# Fitting a helical minibinder to a Leptospira TetR-family regulator

This site on a TetR-family transcriptional regulator from Leptospira posed a problem of mixed chemistry. Its helices presented a broad hydrophobic surface, bordered by charged side chains and polar loops, and a 66-residue minibinder had to accommodate both. Every structure and outcome here was computed, and none was checked by experiment.

Target sequence: MIPAKISTKERILNESRRLFFEKGYETTSIQDILSALDIAKGTFYHHFQSKEELLEEIAVQFAKEGHAVMQAEIGDLGSEGTGLEKLRQALIVARNWKKGKSEEIRFLLESLFSASNLQLRDKIRRKSVDLSFPLFASLIVEGQQDGSLKSQLRADHLTSIVFDLSDALGEKVAFYLLGKSKDSEEDIYDLMLSYHKTIEDLLGCPEGGLDYFSREDWSELARLFKGGAVSTPSLEPLPLVANAG

Starting binder: SEERERNRQLREWARRMYRRMGRRTGQRGLAEFFIEELDETDDEDLFYFIIFVLFYAPLYFILLSQ

In silico complex, binder last:
């Protein structure tokens, strides 16, 4: 028999992912994993110090799978086609991939937030950015090449910075809408304007291009959330991967 | 219910934002695509799509209008 090239770490990840999905994260013990793989406890702890660290790596593995699917499908479009056609195809691919994984995605998100691990949530957020990165960067390159975006900075750096700013703003706004912020409604709107102006300056695109909603639109939205419970999970936003489908 | 009416109003708010983005950028096809995605979204995911409307959709509209 020719030995498989799958590492022991990969074997642990794959079997744990299966067990967590089938039995539930909280009901799956490390011993269950050891028994399913017929490995010693010391072998497991050489790779992972806890069930929480294992869940973190499973989430990273899942994000890498989504990235690989996106790269394969976007690459099939080649260099032809408009930016809109590329965006539509990427969103369709992401939706189809997520549709086949919807229960697993929901399970992973619920498990991550039940673990109450802020560092893990931040790590997953960064990987979600990585999955959307190539499409956004290619759109920036196109805008730089045709002169519609005036920035001369590298497109991959612009993409990284814009995503960092957008995610930070999104988190602050989400906390406000969930009633977890001390900031005033006016302060949050003014913060949004400052972030949008900064992103517009960074890209070198027309002023006010990101401000599609007025202070009145913002107040209407805020009132709808303060009027009662909104059916949302207690999750941090993961806007790039989950929203792509 | 009152929750169901609130979610209906949130969806209408988001549709207005998408259509405004499409009108200002000439990308009405993109706006209708995002509205279709919104309409296929369950109520339990609606908050996430509202955040998407606020912070990520405008970037795509600007980049694709270039």
């Amino acid at each position: 028999m020719i030995p498989a090239k799958i590492s022991t770490k990969e074997r642990i990840l794959n079997e744990s992912r299966r067990l967590f999905f089938e039995k539930g994260y909280e009901t799956t013990s490390i011993q269950d994993i050891l028994s399913a793989l017929d490995i010693a406890k010391g072998t497991f702890y050489h790779h992972f110090q806890s069930k929480e660290e294992l869940l973190e790596e499973i989430a990273v593995q899942f994000a890498k799978e989504g990235h690989a699917v996106m790269q394969a499908e976007i690459g099939d479009l080649g260099s032809e086609g408009t930016g809109l056609e590329k965006l539509r195809q990427a969103l369709i691919v992401a939706r189809n991939w997520k549709k086949g994984k919807s229960e697993e995605i929901r399970f992973l998100l619920e498990s991550l937030f039940s673990a109450s691990n802020l560092q893990l949530r931040d790590k997953i957020r960064r990987k979600s950015v990585d999955l959307s990165f190539p499409l956004f960067a290619s759109l920036i390159v196109e805008g730089q090449q045709d002169g519609s975006l005036k920035s001369q900075l590298r497109a991959d750096h612009l993409t990284s910075i814009v995503f960092d700013l957008s995610d930070a703003l999104g988190e602050k706004v989400a906390f406000y809408l969930l009633g977890k912020s001390k900031d005033s409604e006016e302060d949050i709107y003014d913060l949004m304007l400052s972030y949008h102006k900064t992103i517009e300056d960074l890209l070198g695109c027309p002023e006010g291009g990101l401000d599609y909603f007025s202070r009145e639109d913002w107040s209407e939205l805020a009132r709808l959330f303060k009027g009662g419970a909104v059916s949302t999970p207690s999750l941090e936003p993961l806007p790039l991967v989950a929203n792509a489908g | 219910s009152e929750e169901r009416e609130r979610n209906r109003q949130l969806r209408e708010w988001a549709r207005r934002m998408y259509r405004r983005m499409g009108r200002r950028t000439g990308q009405r096809g993109l706006a209708e695509f995002f509205i279709e995605e919104l309409d296929e979204t369950d109520d339990e995911d609606l908050f996430y799509f509202i955040i998407f409307v606020l912070f990520y959709a405008p970037l795509y509209f600007i980049l694709l209008s270039q």

Each round applied mutations to the baseline, the best binder up to that point.

## The C-terminus and the helical faces

In round 1, p.Gln66Val came out behind in the prediction. The binder's terminal glutamine had hydrogen-bonded to target Ser148 and touched Leu149. Valine, shorter and unable to form that bond, only grazed target Asp146 and Ser148.

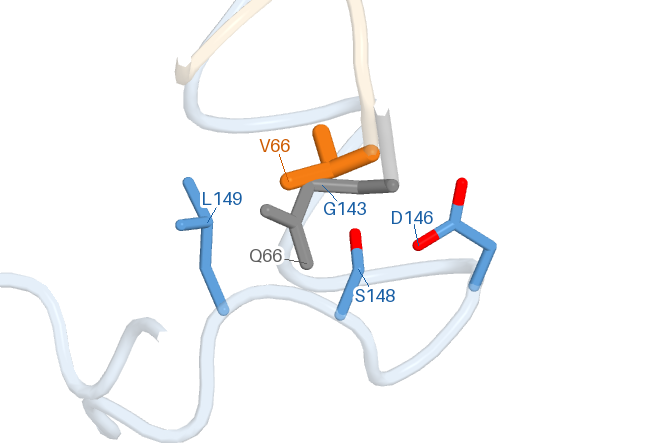
The p.Gln66Val mutation near target Ser148 and Leu149, with the old side chain gray, the new one orange and target residues blue. Dashes in these pictures mark polar contacts in a single prediction; the description keeps to bonds found in a majority of the models.

Round 2 combined p.Tyr48Phe, p.Ile50Val, p.Ile51Phe and p.Tyr60Ile, and was predicted to impair binding. The phenylalanines reached new target residues, including Pro233 and Val173, but Val50 lost target Phe225 and Ile60 lost target Leu139. Those hydrophobic losses may have outweighed the gains.

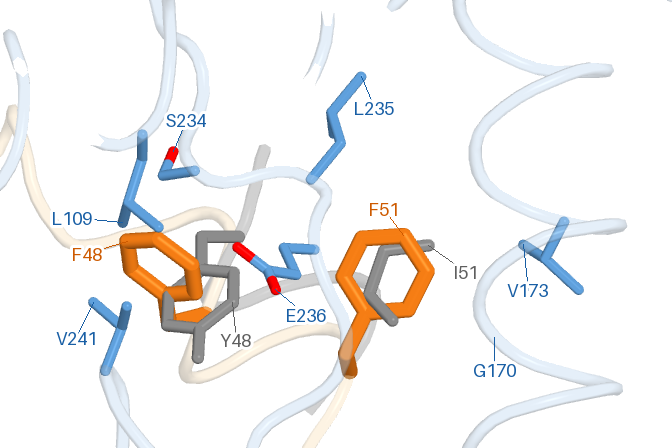
The p.Tyr48Phe and p.Ile51Phe mutations with target Gly170, Val173 and Ser234.

With p.Leu30Pro, p.Phe33Asp, p.Glu37Arg and p.Phe61Trp, round 3 fell far behind in the prediction and yielded no reliable binding arrangement. Binder Leu30 and Phe33 had covered target Leu84, Leu87, Leu91 and Ile92, while Glu37 paired with target Arg95. Helix distortion by proline, a buried aspartate or repulsion between arginines could each have contributed.

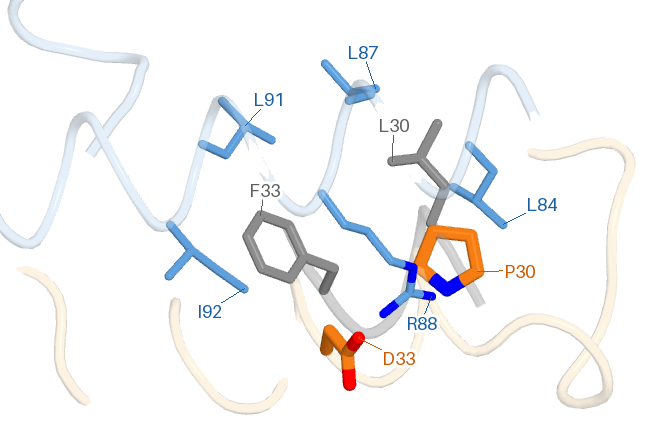
The p.Leu30Pro and p.Phe33Asp mutations, overlaid on the earlier pose, with target Leu84, Leu87 and Leu91.

Round 4's p.Glu3Asp left predicted binding essentially unchanged, so the starting design remained the baseline. Neither acid made steady contact with the target.

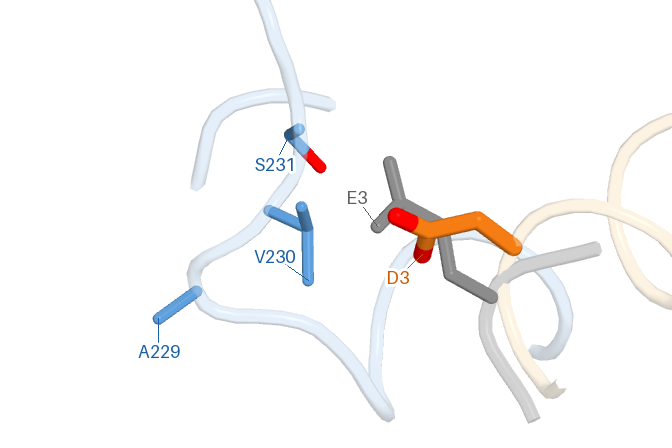
The p.Glu3Asp mutation with target Ala229, Val230 and Ser231.

## The third helix and its tail

In round 5, p.Tyr48Glu came out ahead in the prediction and was kept. The tyrosine had lacked a steady partner, whereas glutamate hydrogen-bonded to Ser234 in a target loop. Binder Tyr60 also gained target Leu240. A polar side chain plausibly suited this edge better than an unengaged ring.

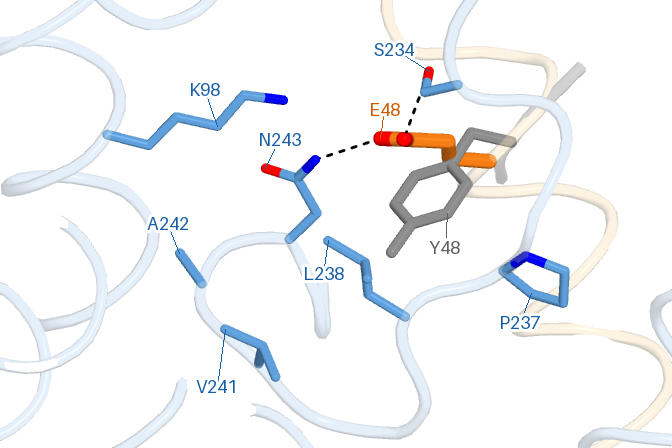
The p.Tyr48Glu mutation with target Lys98, Ser234 and Pro237.

Round 6 tested p.Tyr56Met, which was predicted to improve binding and joined the baseline. Tyrosine had touched target Ser166 and Pro239 and hydrogen-bonded to the Asp167 backbone. Methionine instead lay against target Phe136 and Phe163, aromatic partners that probably suited its flexible, nonpolar chain. Binder Phe55 also gained a backbone hydrogen bond to target Tyr195.

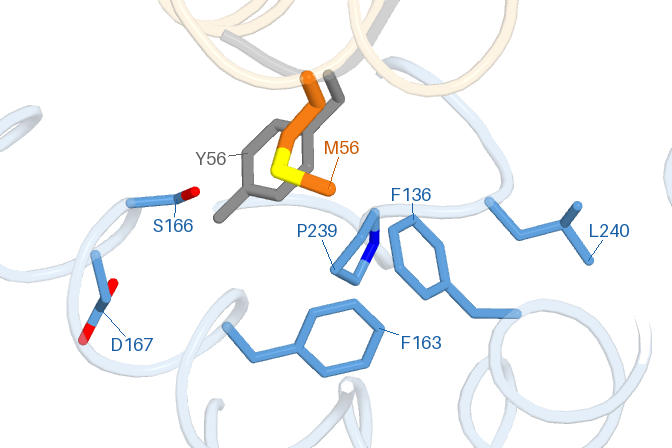
The p.Tyr56Met mutation with target Phe136, Phe163 and Ser166.

The p.Gln66Leu mutation of round 7 came out behind in the prediction. Leucine reached target Ser148 and Leu149 but gave up the hydrogen bond, and binder Phe55 lost target Tyr195. Together with the valine result, this suggested a preference for a polar terminal residue.

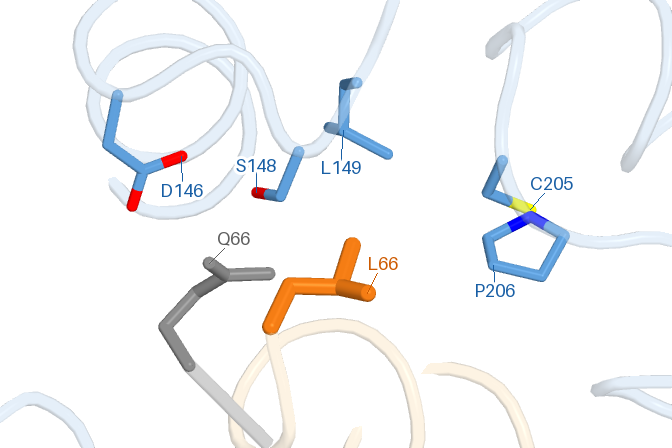
The p.Gln66Leu mutation with target Asp146, Ser148 and Leu149.

Round 8 tried p.Tyr60Ile alone, and it was predicted to impair binding. Isoleucine retained target Leu87, Phe136 and Leu240 but lost Leu139, as in round 2. The longer aromatic side chain apparently spanned this hydrophobic patch better.

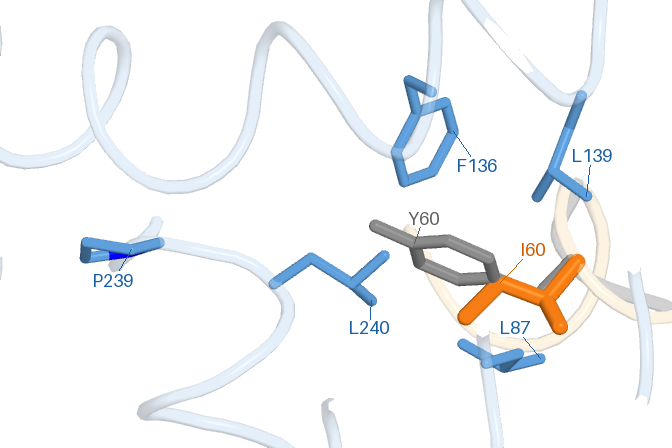
The p.Tyr60Ile mutation with target Leu87, Phe136 and Leu139.

In round 9, p.Glu48Ser finished about level in the prediction and was not adopted. Glutamate by then only brushed target Ser234, as did serine. Round 5's gain may therefore have owed more to replacing tyrosine with a smaller polar residue than to a particular hydrogen bond.

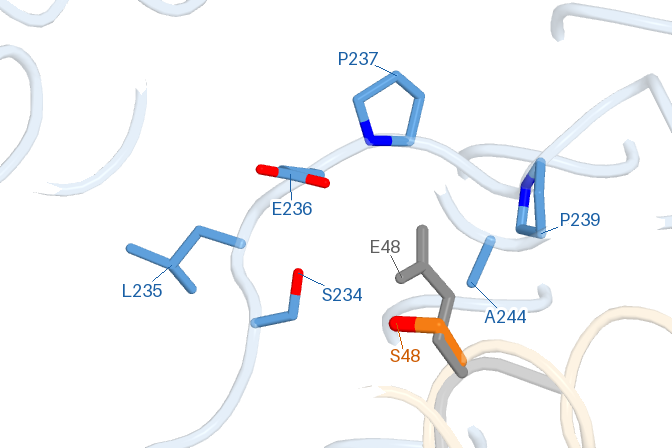
The p.Glu48Ser mutation with target Ser234, Leu235 and Pro239.

## The central surface and its charged rim

Round 10 brought together p.Arg20Ala, p.Phe33Ile, p.Ile51Leu and p.Phe55Ile, and came out ahead in the prediction; all were carried forward. Ala20 rested against target Tyr212, giving up arginine's backbone hydrogen bond there and its salt bridge to Asp217, while binder Arg24 gained a bridge to target Asp211. Ile33 exchanged target Leu91 for Leu84, and Leu51 added target Val173. Ile55 settled against target Ser166 and Leu169, losing phenylalanine's reach to Met192 and Tyr195. Smaller side chains may have seated the helices better, but no single mutation could be credited.

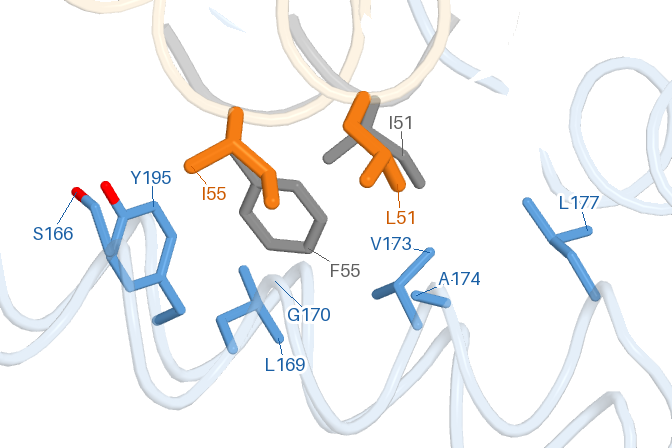
The p.Phe55Ile and p.Ile51Leu mutations with target Ser166, Leu169, Val173 and Ala174.

Predicted binding held roughly steady with p.Phe49Val in round 11, and the baseline stood. Neither side chain engaged the target consistently, and contact changes elsewhere had little net effect.

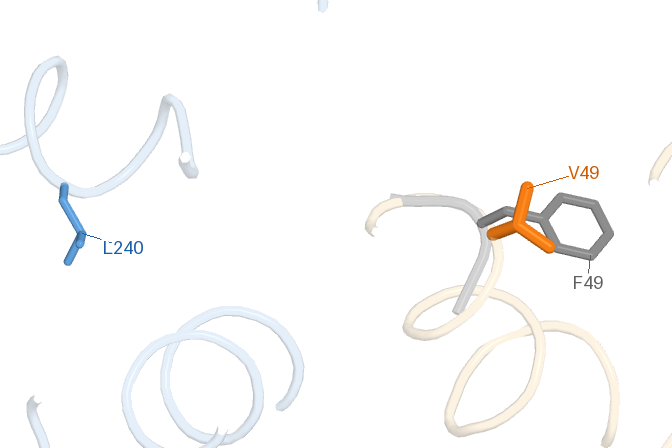
The p.Phe49Val mutation with target Leu240.

Round 12, comprising p.Ile33Met, p.Glu44Lys, p.Phe47Trp and p.Phe49Ala, roughly tied in the prediction and was not retained. Met33 added target Leu87 and Leu91, Lys44 touched target Arg106, and Ala49 stayed unengaged. Trp47 kept phenylalanine's hydrophobic partners except target Val230, while binder Arg24 lost its salt bridge. Gains and losses may have cancelled.

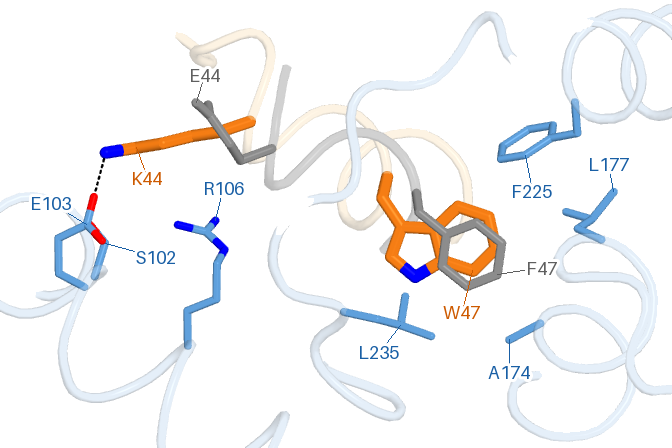
The p.Phe47Trp and p.Glu44Lys mutations with target Arg106, Ala174, Leu177 and Phe225.

In round 13, p.Glu40Trp was predicted to impair binding severely, leaving the binder's placement uncertain. Glutamate had only skimmed target Arg95, so lost contacts did not explain so large an effect. Tryptophan's bulk may have been hard to accommodate.

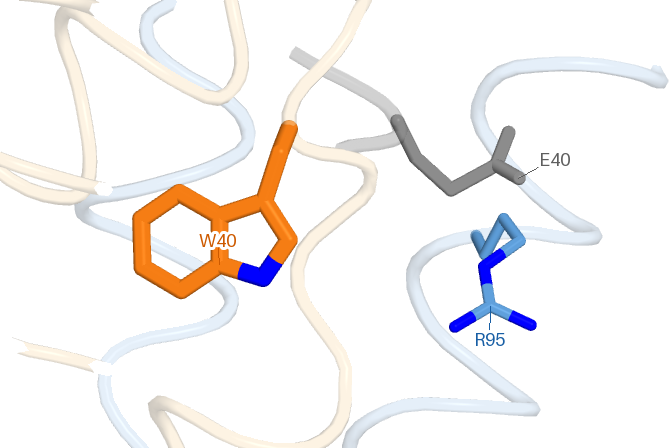
The p.Glu40Trp mutation, overlaid on the earlier pose, with target Arg95.

Round 14 introduced p.Trp13Phe, p.Asp43Glu, p.Phe47Ala and p.Tyr60Glu, and landed far behind in the prediction, without a dependable model of the complex. Binder Trp13 had touched target Phe213 and Leu221 and hydrogen-bonded to the Asp217 backbone, Phe47 had covered the patch around target Leu177, and Tyr60 had met target Phe136 and Leu139. Asp43 had no steady partner. Shrinking or charging several aromatic anchors together probably cost too much.

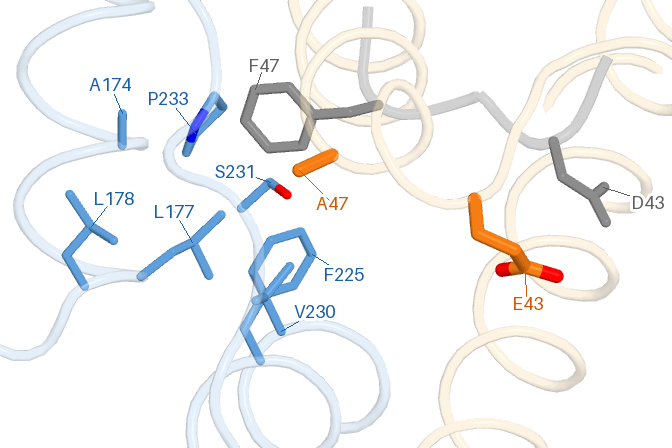
The p.Phe47Ala and p.Asp43Glu mutations with target Leu177, Leu178, Phe225 and Val230.

Round 15's p.Pro58Lys came out behind in the prediction. Lysine formed a salt bridge with target Glu200 and kept Tyr212, but lost proline's contact with target Leu210. The ion pair apparently did not repay the lost nonpolar fit, or a possible change in helix shape.

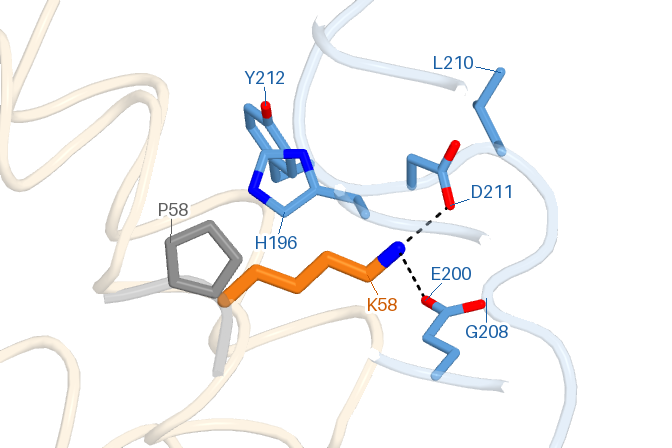
The p.Pro58Lys mutation with target Glu200, Leu210 and Tyr212.

## The interface as a whole

The best design was that of round 10, carrying p.Arg20Ala, p.Phe33Ile, p.Tyr48Glu, p.Ile51Leu, p.Phe55Ile and p.Tyr56Met. It came out far ahead of the start in the prediction, with a confidently modelled interface.

Final binder: SEERERNRQLREWARRMYRAMGRRTGQRGLAEIFIEELDETDDEDLFEFILFVLIMAPLYFILLSQ

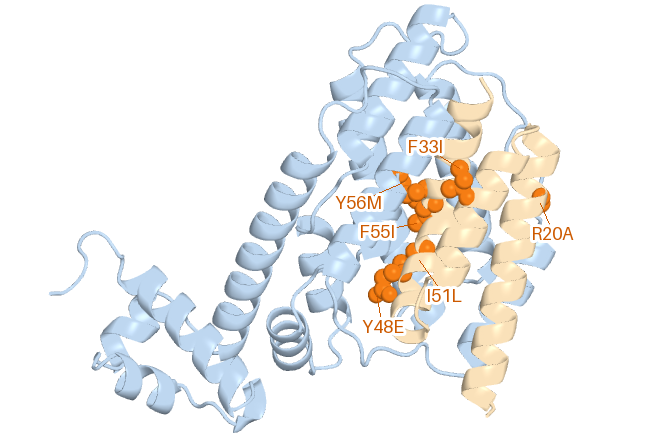
The final complex, with the target pale blue, the binder pale orange and side chains that differ from the start as orange spheres.

The predictions favored a hydrophobic third helix on the binder: methionine at 56 against target Phe163, tyrosine at 60 across target Phe136 and Leu139, and proline at 58 beside target Leu210. Aromatic Trp13 near target Phe213 and Phe47 near target Leu177 also appeared to carry the interface, as did aliphatic residues at binder positions 33, 51 and 55, though these were only tested in combinations.

At the edges, the models favored glutamine at binder position 66 and glutamate or serine at 48, and tolerated substitutions at 3 and 49. They argued against aliphatic residues at 66, isoleucine at 60, lysine at 58, tryptophan at 40, and combined changes that put charge onto the target's hydrophobic patches.